The target was a YjfA family protein from Bacillales.

Target sequence: MSSIIVTFGLWNNQVYAESHSYDGKSPYYNGCANSAVTKDKKWIDSVSYVELKFSTTCKTAWAKVTITQPAIYNHEADARIVRETDGKAYTCDSPEGNGVVNKGQTSCYTPMVYDFDPRRAQAQGIHAIPNSDAYNKAVTIWY

Starting nanobody, numbered sequentially along the chain: DVQLQASGGGSVQAGGSLRLSCVASQNIDYIFFQGWYRQVPGSQRERVALISHGGADFAGSVEGRFTISRDNAKNSIYLQMNNLKPEDSAVYYCRALYDGNYWGQGTQVTVSS

A model of the two together, with the target as the first chain:
């Protein structure tokens, strides 16, 4: 006769875990970036890397890609953040990101996903291969 | 996995127009980019157009004649090809860069003098 308690617990966790008002906001929204830490960093190639950023106050994650020299191509690099629990994802080019890495730029960031437990997020980064239509890619851990 | 289906190819006289369609099996708002490539037998595949949230980019040989658009409700992108030339004859492929590199089956475009 106690199955009701178990049902309430499961429903509450699922409802509150799937979406949040911080989803899709700039990392600078509500001061979230002020407490940013890097949870993982992966080199995409010898001159570029992607970081999984996390706001400790907002409990949000986003991706940032950096190249060590100014881009020589438009769309040279991009980043993607993806949440494991529901697949919600954004790129630098999504609304509230700062745009893909175009010629002359060195970095871009995505909007945030809410990443409080039991959620996890992964950052992904791409960087153009010279004289090719191909891109190198790296992915971080899930945090 | 992303599945891509390209269509809209055909035969047309020089100066004519065609519109290619590419339908993706997933929401295209969550991918890095999508684009169109073309290949003439015996040659390397070349990029024609790229689209992302930040806009479109075109090969120099088609700039001003081709446009690319996106319809998120239909998970589709379109390549509008105007003022077609015999040099535009090729098999056209759509591409999506998501969690991997995905290609559609080609659609033939033939432009006759």
């Amino acid at each position: 006769m106690s199955s009701i308690i178990v049902t309430f617990g499961l429903w509450n966790n699922q409802v509150y875990a799937e979406s949040h008002s911080y989803d899709g906001k700039s990392p600078y929204y509500n001061g979230c970036a002020n407490s940013a830490v890097t949870k993982d960093k992966k080199w995409i190639d010898s001159v570029s890397y992607v970081e999984l950023k996390f706001s400790t106050t907002c409990k949000t994650a986003w991706a940032k890609v950096t190249i060590t020299q100014p881009a020589i191509y438009n769309h040279e690099a991009d980043a993607r953040i993806v949440r494991e629990t529901d697949g919600k994802a954004y790129t630098c080019d999504s609304p509230e990101g700062n745009g893909v890495v175009n010629k002359g730029q060195t970095s871009c960031y995505t909007p945030m996903v809410y990443d409080f437990d039991p959620r996890r997020a992964q950052a992904q980064g791409i960087h153009a291969i010279p004289n090719s239509d191909a891109y190198n890619k790296a992915v971080t851990i899930w945090y | 996995d992303v599945q891509l289906q390209a269509s809209g190819g055909g035969s047309v006289q020089a100066g004519g127009s065609l519109r290619l369609s590419c339908v993706a099996s997933q929401n295209i708002d969550y991918i890095f980019f999508q684009g169109w490539y073309r290949q003439v037998p015996g040659s390397q595949r070349e990029r024609v157009a790229l689209i992302s949230h930040g806009g479109a980019d075109f090969a120099g040989s088609v700039e001003g004649r081709f446009t690319i658009s996106r319809d998120n409700a239909k998970n589709s992108i379109y390549l509008q090809m105007n003022n077609l030339k015999p040099e535009d004859s090729a098999v056209y492929y759509c591409r999506a860069l998501y969690d991997g590199n995905y290609w559609g089956q080609g659609t033939q475009v033939t432009v006759s003098s």

All structures and binding effects described here were computed rather than measured.

The first variant, p.Asp99Ile in the binder's CDR3, was predicted to boost binding. Isoleucine kept the backbone hydrogen bond to target Lys137 and added packing against target Gln124, although binder Leu97 lost contact with target Ile126. A nonpolar side chain probably covered this strand surface better than a carboxylate. This variant became the current lead.

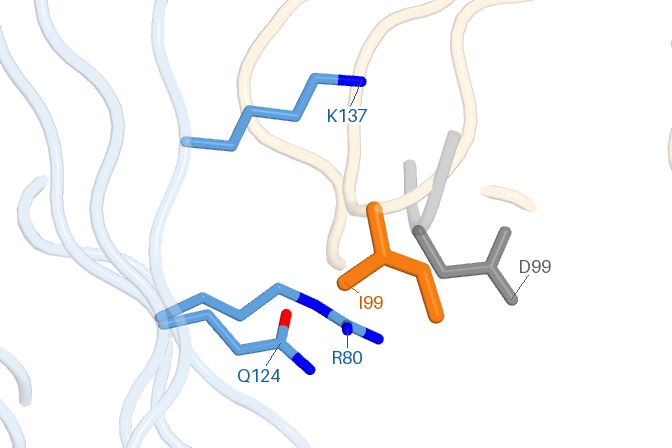
The p.Asp99Ile substitution, with the old side chain in gray, the new one in orange and target Arg80, Gln124 and Lys137 in blue. These views use one predicted model apiece and draw its polar contacts as dashes; only those that persist from model to model count as bonds in the text.

Also in CDR3, p.Asn101Val underperformed severely in silico and was dropped. Asparagine had only grazed target Lys137, yet with valine the binder could not be placed reliably on the target. That faint contact did not explain so large a loss.

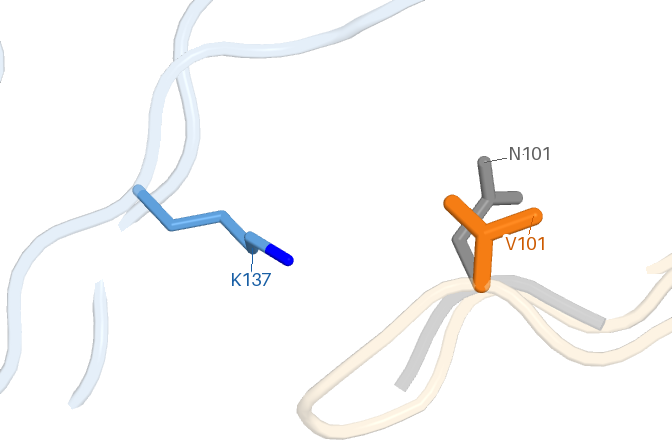
The p.Asn101Val substitution with target Lys137.

In CDR1, p.Tyr30Asn was expected to enhance affinity greatly. Tyrosine had rested against target Ala89 and Tyr90. Asparagine gave up the latter contact, kept the backbone hydrogen bond to target Arg80 and added a hydrogen bond to the backbone of target Ala89. A short amide seemed to suit the polar backbone of this strand better than a bulky ring. The substitution joined p.Asp99Ile in the current lead.

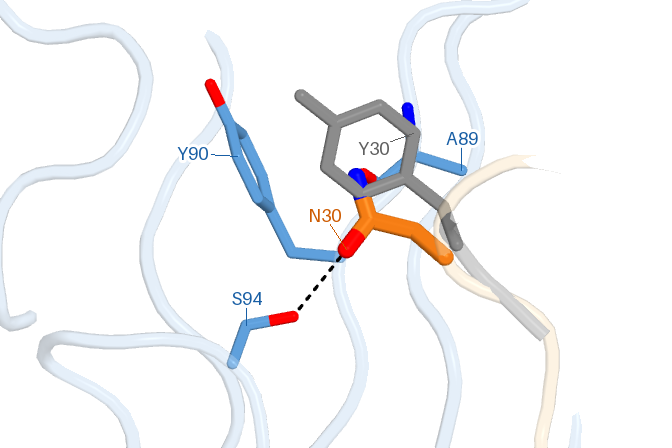
The p.Tyr30Asn substitution with target Ala89, Tyr90 and Ser94.

The CDR2 substitution p.Ser52His was computed to be strongly unfavorable and was not kept. Like serine, histidine hydrogen-bonded to target Asp93, and it also reached target His75. However, binder Leu50 lost its own contact with that histidine, and binder framework residues Arg45 and Trp103 lost theirs with target Asp133. The larger side chain may have nudged the binder away from these contacts.

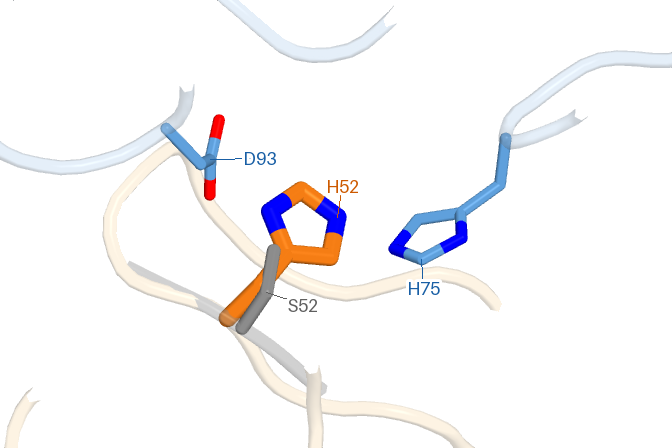
The p.Ser52His substitution with target His75 and Asp93.

Together, p.Phe32Glu, p.Ser52Asp and p.Gly54Asn were predicted to diminish binding sharply, and the current lead stood. No reliable binding arrangement emerged. Binder Phe32 had covered target Asp78, Ala79, Arg80, Gln124 and Ile126, while binder Ser52 had hydrogen-bonded to target Asp93 and binder Gly54 had brushed it. Losing the ring and placing acids near target aspartates were both plausible causes, but their effects could not be separated.

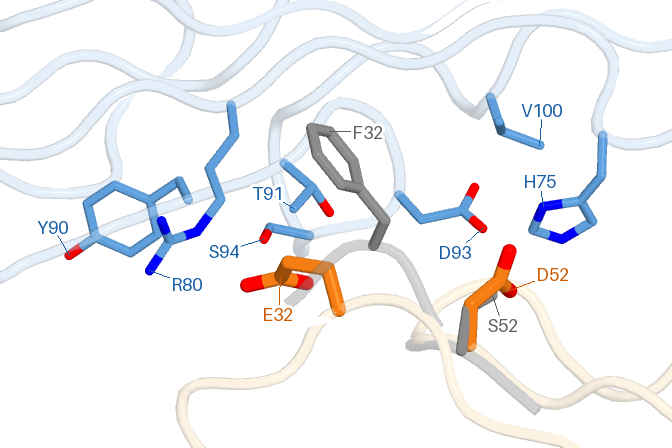
The p.Phe32Glu and p.Ser52Asp substitutions laid onto the earlier design's pose, with target residues including His75, Arg80 and Asp93.

With p.His53Asn in CDR2, predicted binding was essentially unchanged, so the current lead was retained. Both side chains lay against target Asp93 and Ser94, and asparagine added a hydrogen bond to the serine. On this loop, the new bond may merely have replaced one to water.

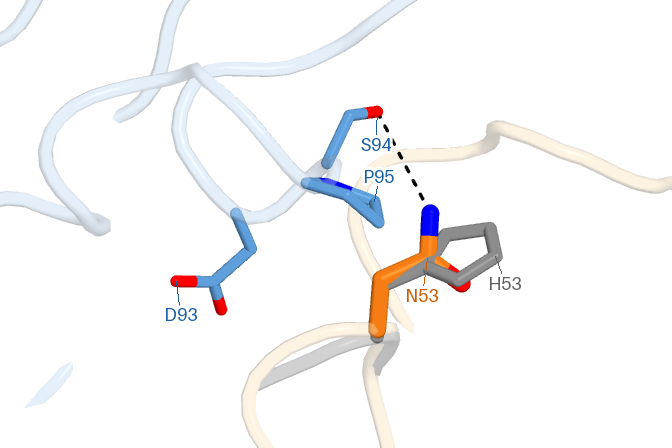
The p.His53Asn substitution with target Asp93, Ser94 and Pro95.

The CDR2 variant p.Leu50Thr performed on a par with the current lead in silico and was not adopted. The shorter threonine lost leucine's packing against target His75, and binder Arg45 and Trp103 disengaged from target Asp133. These contacts therefore seemed dispensable, which suggested that their loss alone had not caused the penalty for p.Ser52His.

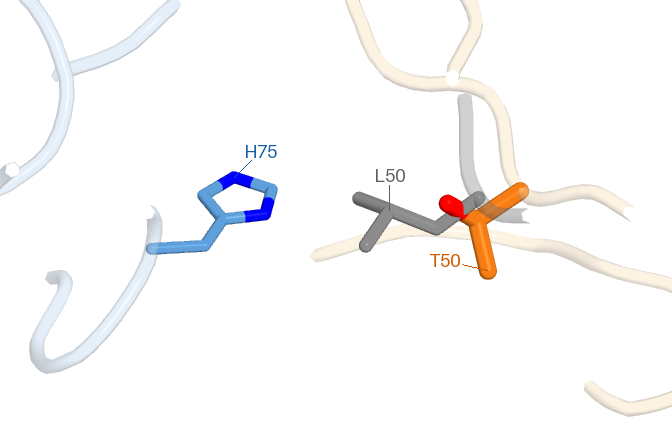
The p.Leu50Thr substitution with target His75.

Back in CDR3, p.Tyr98Lys was expected to reduce affinity and was set aside. Tyrosine had made only glancing contact with target Arg80 and Lys137. Lysine brought a positive charge close to that arginine, making repulsion the likely cost.

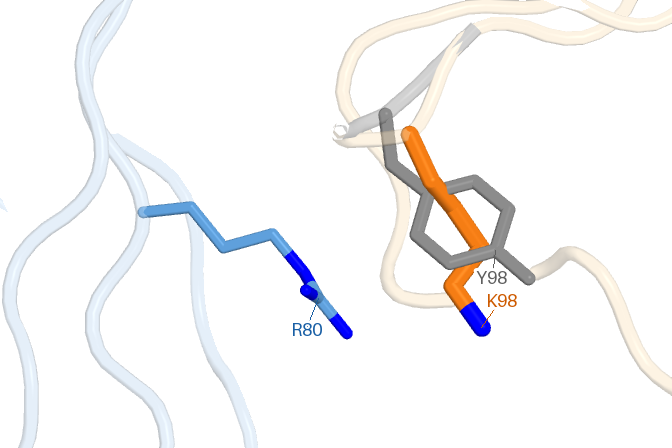
The p.Tyr98Lys substitution with target Arg80.

A variant combining p.Ile31Pro, p.His53Glu and p.Gly54Arg outperformed the current lead in silico. Proline, like isoleucine, only skimmed target Arg80 and Thr91. Glutamate hydrogen-bonded to target Ser94 and traded histidine's contact with target Asp93 for one with target Pro95. Where glycine had hardly reached target Asp93, arginine packed against it and formed both a salt bridge and a backbone-to-backbone hydrogen bond. It also lay against target Gly99 and hydrogen-bonded to the backbone of target Gly97.

Elsewhere, binder Asp29 gained a salt bridge to target Lys88 and hydrogen bonds to target Arg80 and Ala89, while binder Tyr37 lost contact with target Asp133. A long, positive side chain appeared well matched to the loop around target Asp93, though no substitution could be credited alone. All three were carried forward.

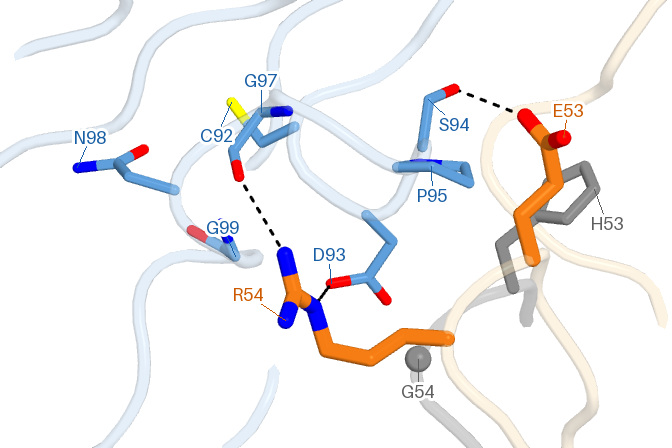
The p.Gly54Arg and p.His53Glu substitutions with target residues including Asp93, Ser94, Pro95, Gly97 and Gly99.

Next, p.Glu53Asp was computed to be unfavorable, so glutamate stayed. Aspartate still touched target Ser94 and Pro95 but lost the hydrogen bond to the serine, and the salt bridge between binder Asp29 and target Lys88 disappeared. With the charge unchanged, shorter reach was the likely cause.

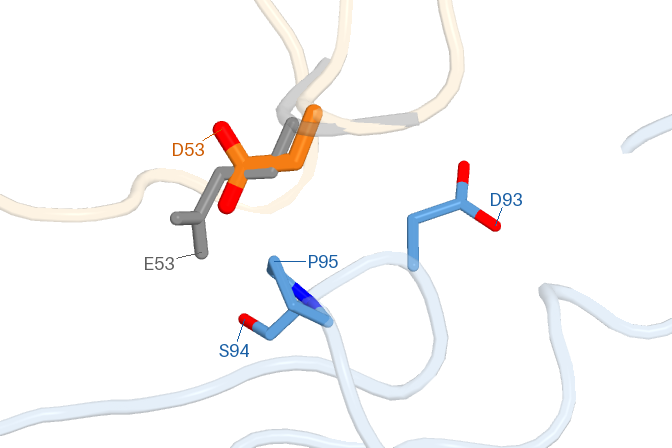
The p.Glu53Asp substitution with target Asp93, Ser94 and Pro95.

At the same position, p.Glu53Pro was predicted to diminish binding greatly and was discarded. Proline sat against target Asp93 and Ser94 without glutamate's hydrogen bond, and neighboring binder Arg54 lost its backbone bond to target Asp93. The rigid ring may have kept CDR2 from following the shape of the target loop.

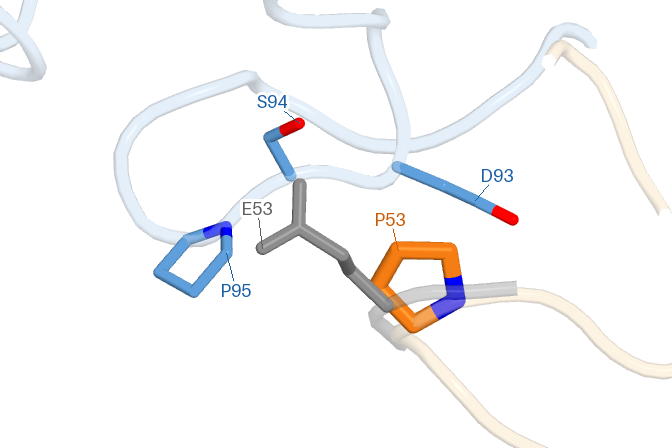
The p.Glu53Pro substitution with target Asp93, Ser94 and Pro95.

The combination of p.Asp29Arg, p.Ile99Leu and p.Gly100Tyr underperformed in silico and was not taken further. Leucine preserved isoleucine's contacts with target Gln124, Val139 and Lys137, and tyrosine, like glycine, scarcely met that lysine. Arginine kept the backbone bond to target Arg80 but lost aspartate's salt bridge to target Lys88 and hydrogen bond to target Ala89. Charge reversal was the likeliest cause, although it was not tested alone.

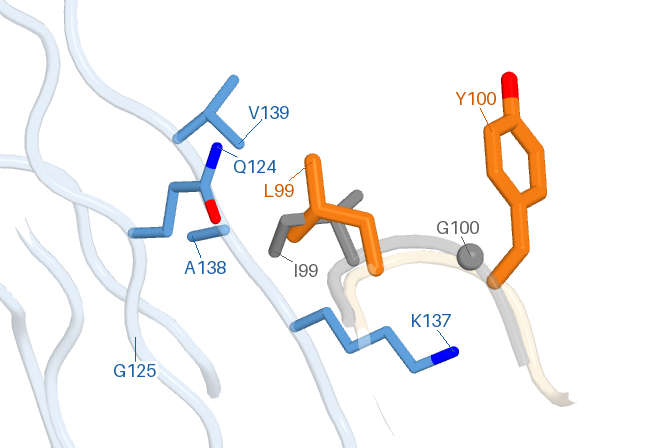
The p.Ile99Leu and p.Gly100Tyr substitutions with target residues including Gln124, Lys137 and Val139.

In CDR2, p.Ser52Arg was expected to reduce affinity, leaving the current lead in place. Arginine touched target His75 and Asp93, but it lost serine's hydrogen bond to the aspartate and formed no salt bridge in return. Nearby contacts shifted too, with binder Glu53 leaving target Pro95. As with histidine, the site seemed to prefer a small hydroxyl side chain to a larger one.

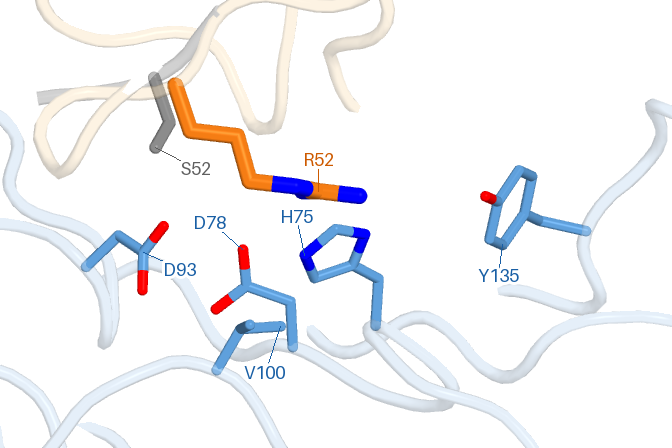
The p.Ser52Arg substitution with target residues including His75, Asp78 and Asp93.

Introduced together, p.Asn30Glu, p.Tyr98His and p.Gly100Pro were computed to be unfavorable and were not retained. Histidine added a hydrogen bond to target Arg80, and proline remained at the fringe of target Lys137. Binder positions 29 and 30, however, both lost their hydrogen bonds to the backbone of target Ala89, and binder Phe32 slipped off target Gln124. Glutamate lacks asparagine's amide donor, which may have mattered, but the individual effects were unresolved.

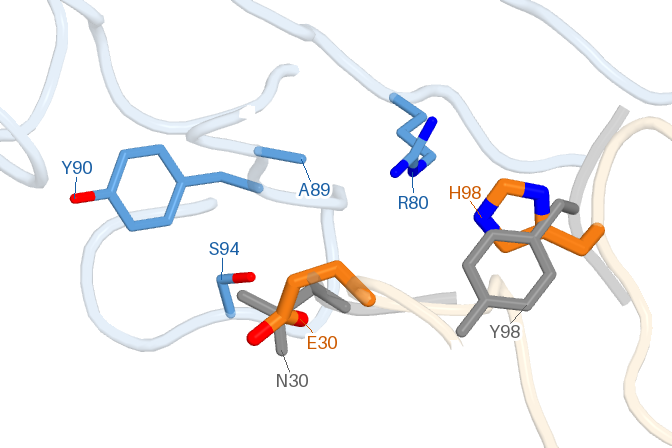
The p.Asn30Glu and p.Tyr98His substitutions with target Arg80, Ala89, Tyr90 and Ser94.

The variant carrying p.Asn30Trp, p.Glu53Ile and p.Arg54Tyr underperformed by a wide margin in silico and was dropped. The binder adopted a different pose. Tryptophan occupied much of the patch that binder Phe32 had covered, isoleucine only grazed target Asp78, and tyrosine moved to target His75, Asp78, Val100 and Ile126. The new packing apparently did not compensate for the polar bonds these positions had made to target Ala89, Asp93, Ser94 and Gly97.

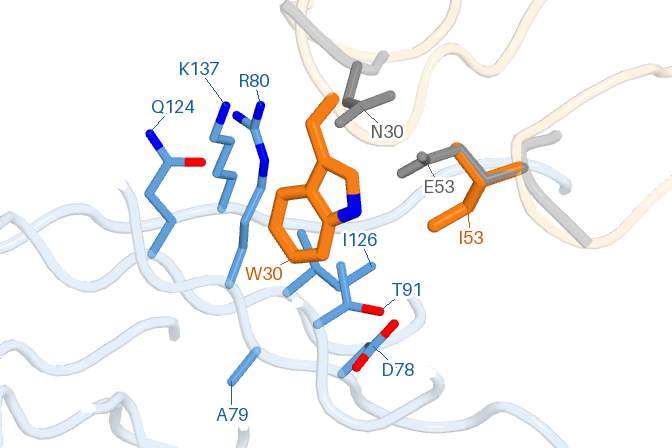
The p.Asn30Trp and p.Glu53Ile substitutions, with the old binder laid onto the new pose and target residues including Asp78, Arg80, Ile126 and Lys137.

In CDR3, p.Gly100Arg was computed to be neutral and was not adopted. Arginine, like glycine, made only marginal contact with target Lys137, so its charge probably stayed too far away to matter.

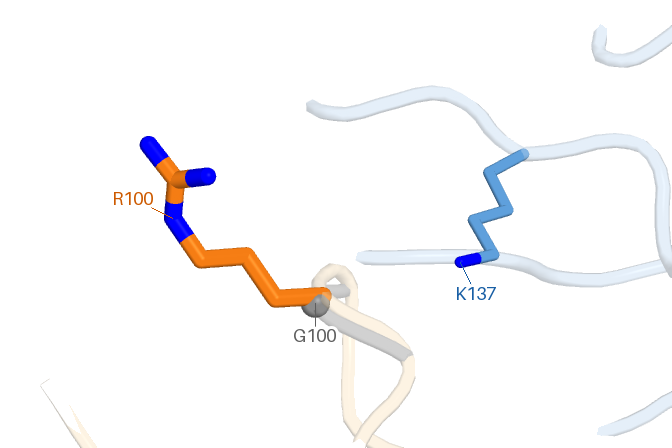
The p.Gly100Arg substitution with target Lys137.

The best design overall carried p.Tyr30Asn, p.Ile31Pro, p.His53Glu, p.Gly54Arg and p.Asp99Ile. It far outperformed the starting nanobody in silico, and its interface was modelled with confidence.

Final sequence: DVQLQASGGGSVQAGGSLRLSCVASQNIDNPFFQGWYRQVPGSQRERVALISERGADFAGSVEGRFTISRDNAKNSIYLQMNNLKPEDSAVYYCRALYIGNYWGQGTQVTVSS

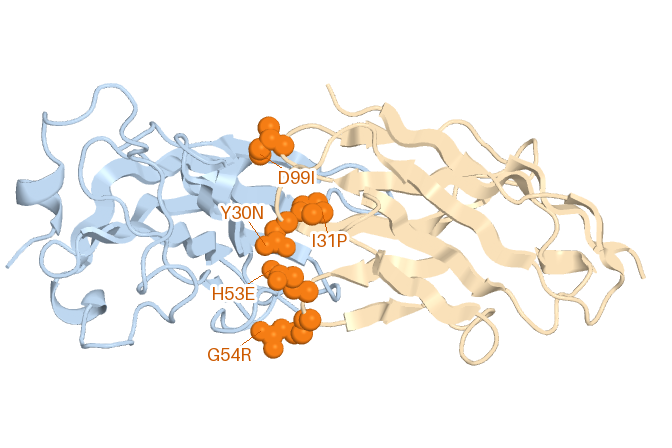
The final complex, with the target in pale blue, the binder in pale orange and the side chains that differ from the start as orange spheres.

Against this target, the predictions favored polar bonds on either side of an aromatic contact. In binder CDR1, that meant Asp29 paired with target Lys88, a short amide at position 30 bonded to the backbone of target Ala89, and Phe32 spread across the strands. In CDR2, they favored a small Ser52 and a long, positive Arg54 at target Asp93, with Glu53 reaching target Ser94, although the last two arrived as part of a group. In CDR3, they favored an aliphatic residue at position 99 against target Gln124 and Val139, with its backbone bonded to target Lys137.

Binder position 50 tolerated threonine, and position 100 tolerated arginine. The predictions disfavored bulk at binder position 52, aspartate or proline at 53, lysine at 98 and valine at 101, as well as the combinations that removed the Phe32 ring or broke the bonds from CDR1 to target Lys88 and Ala89.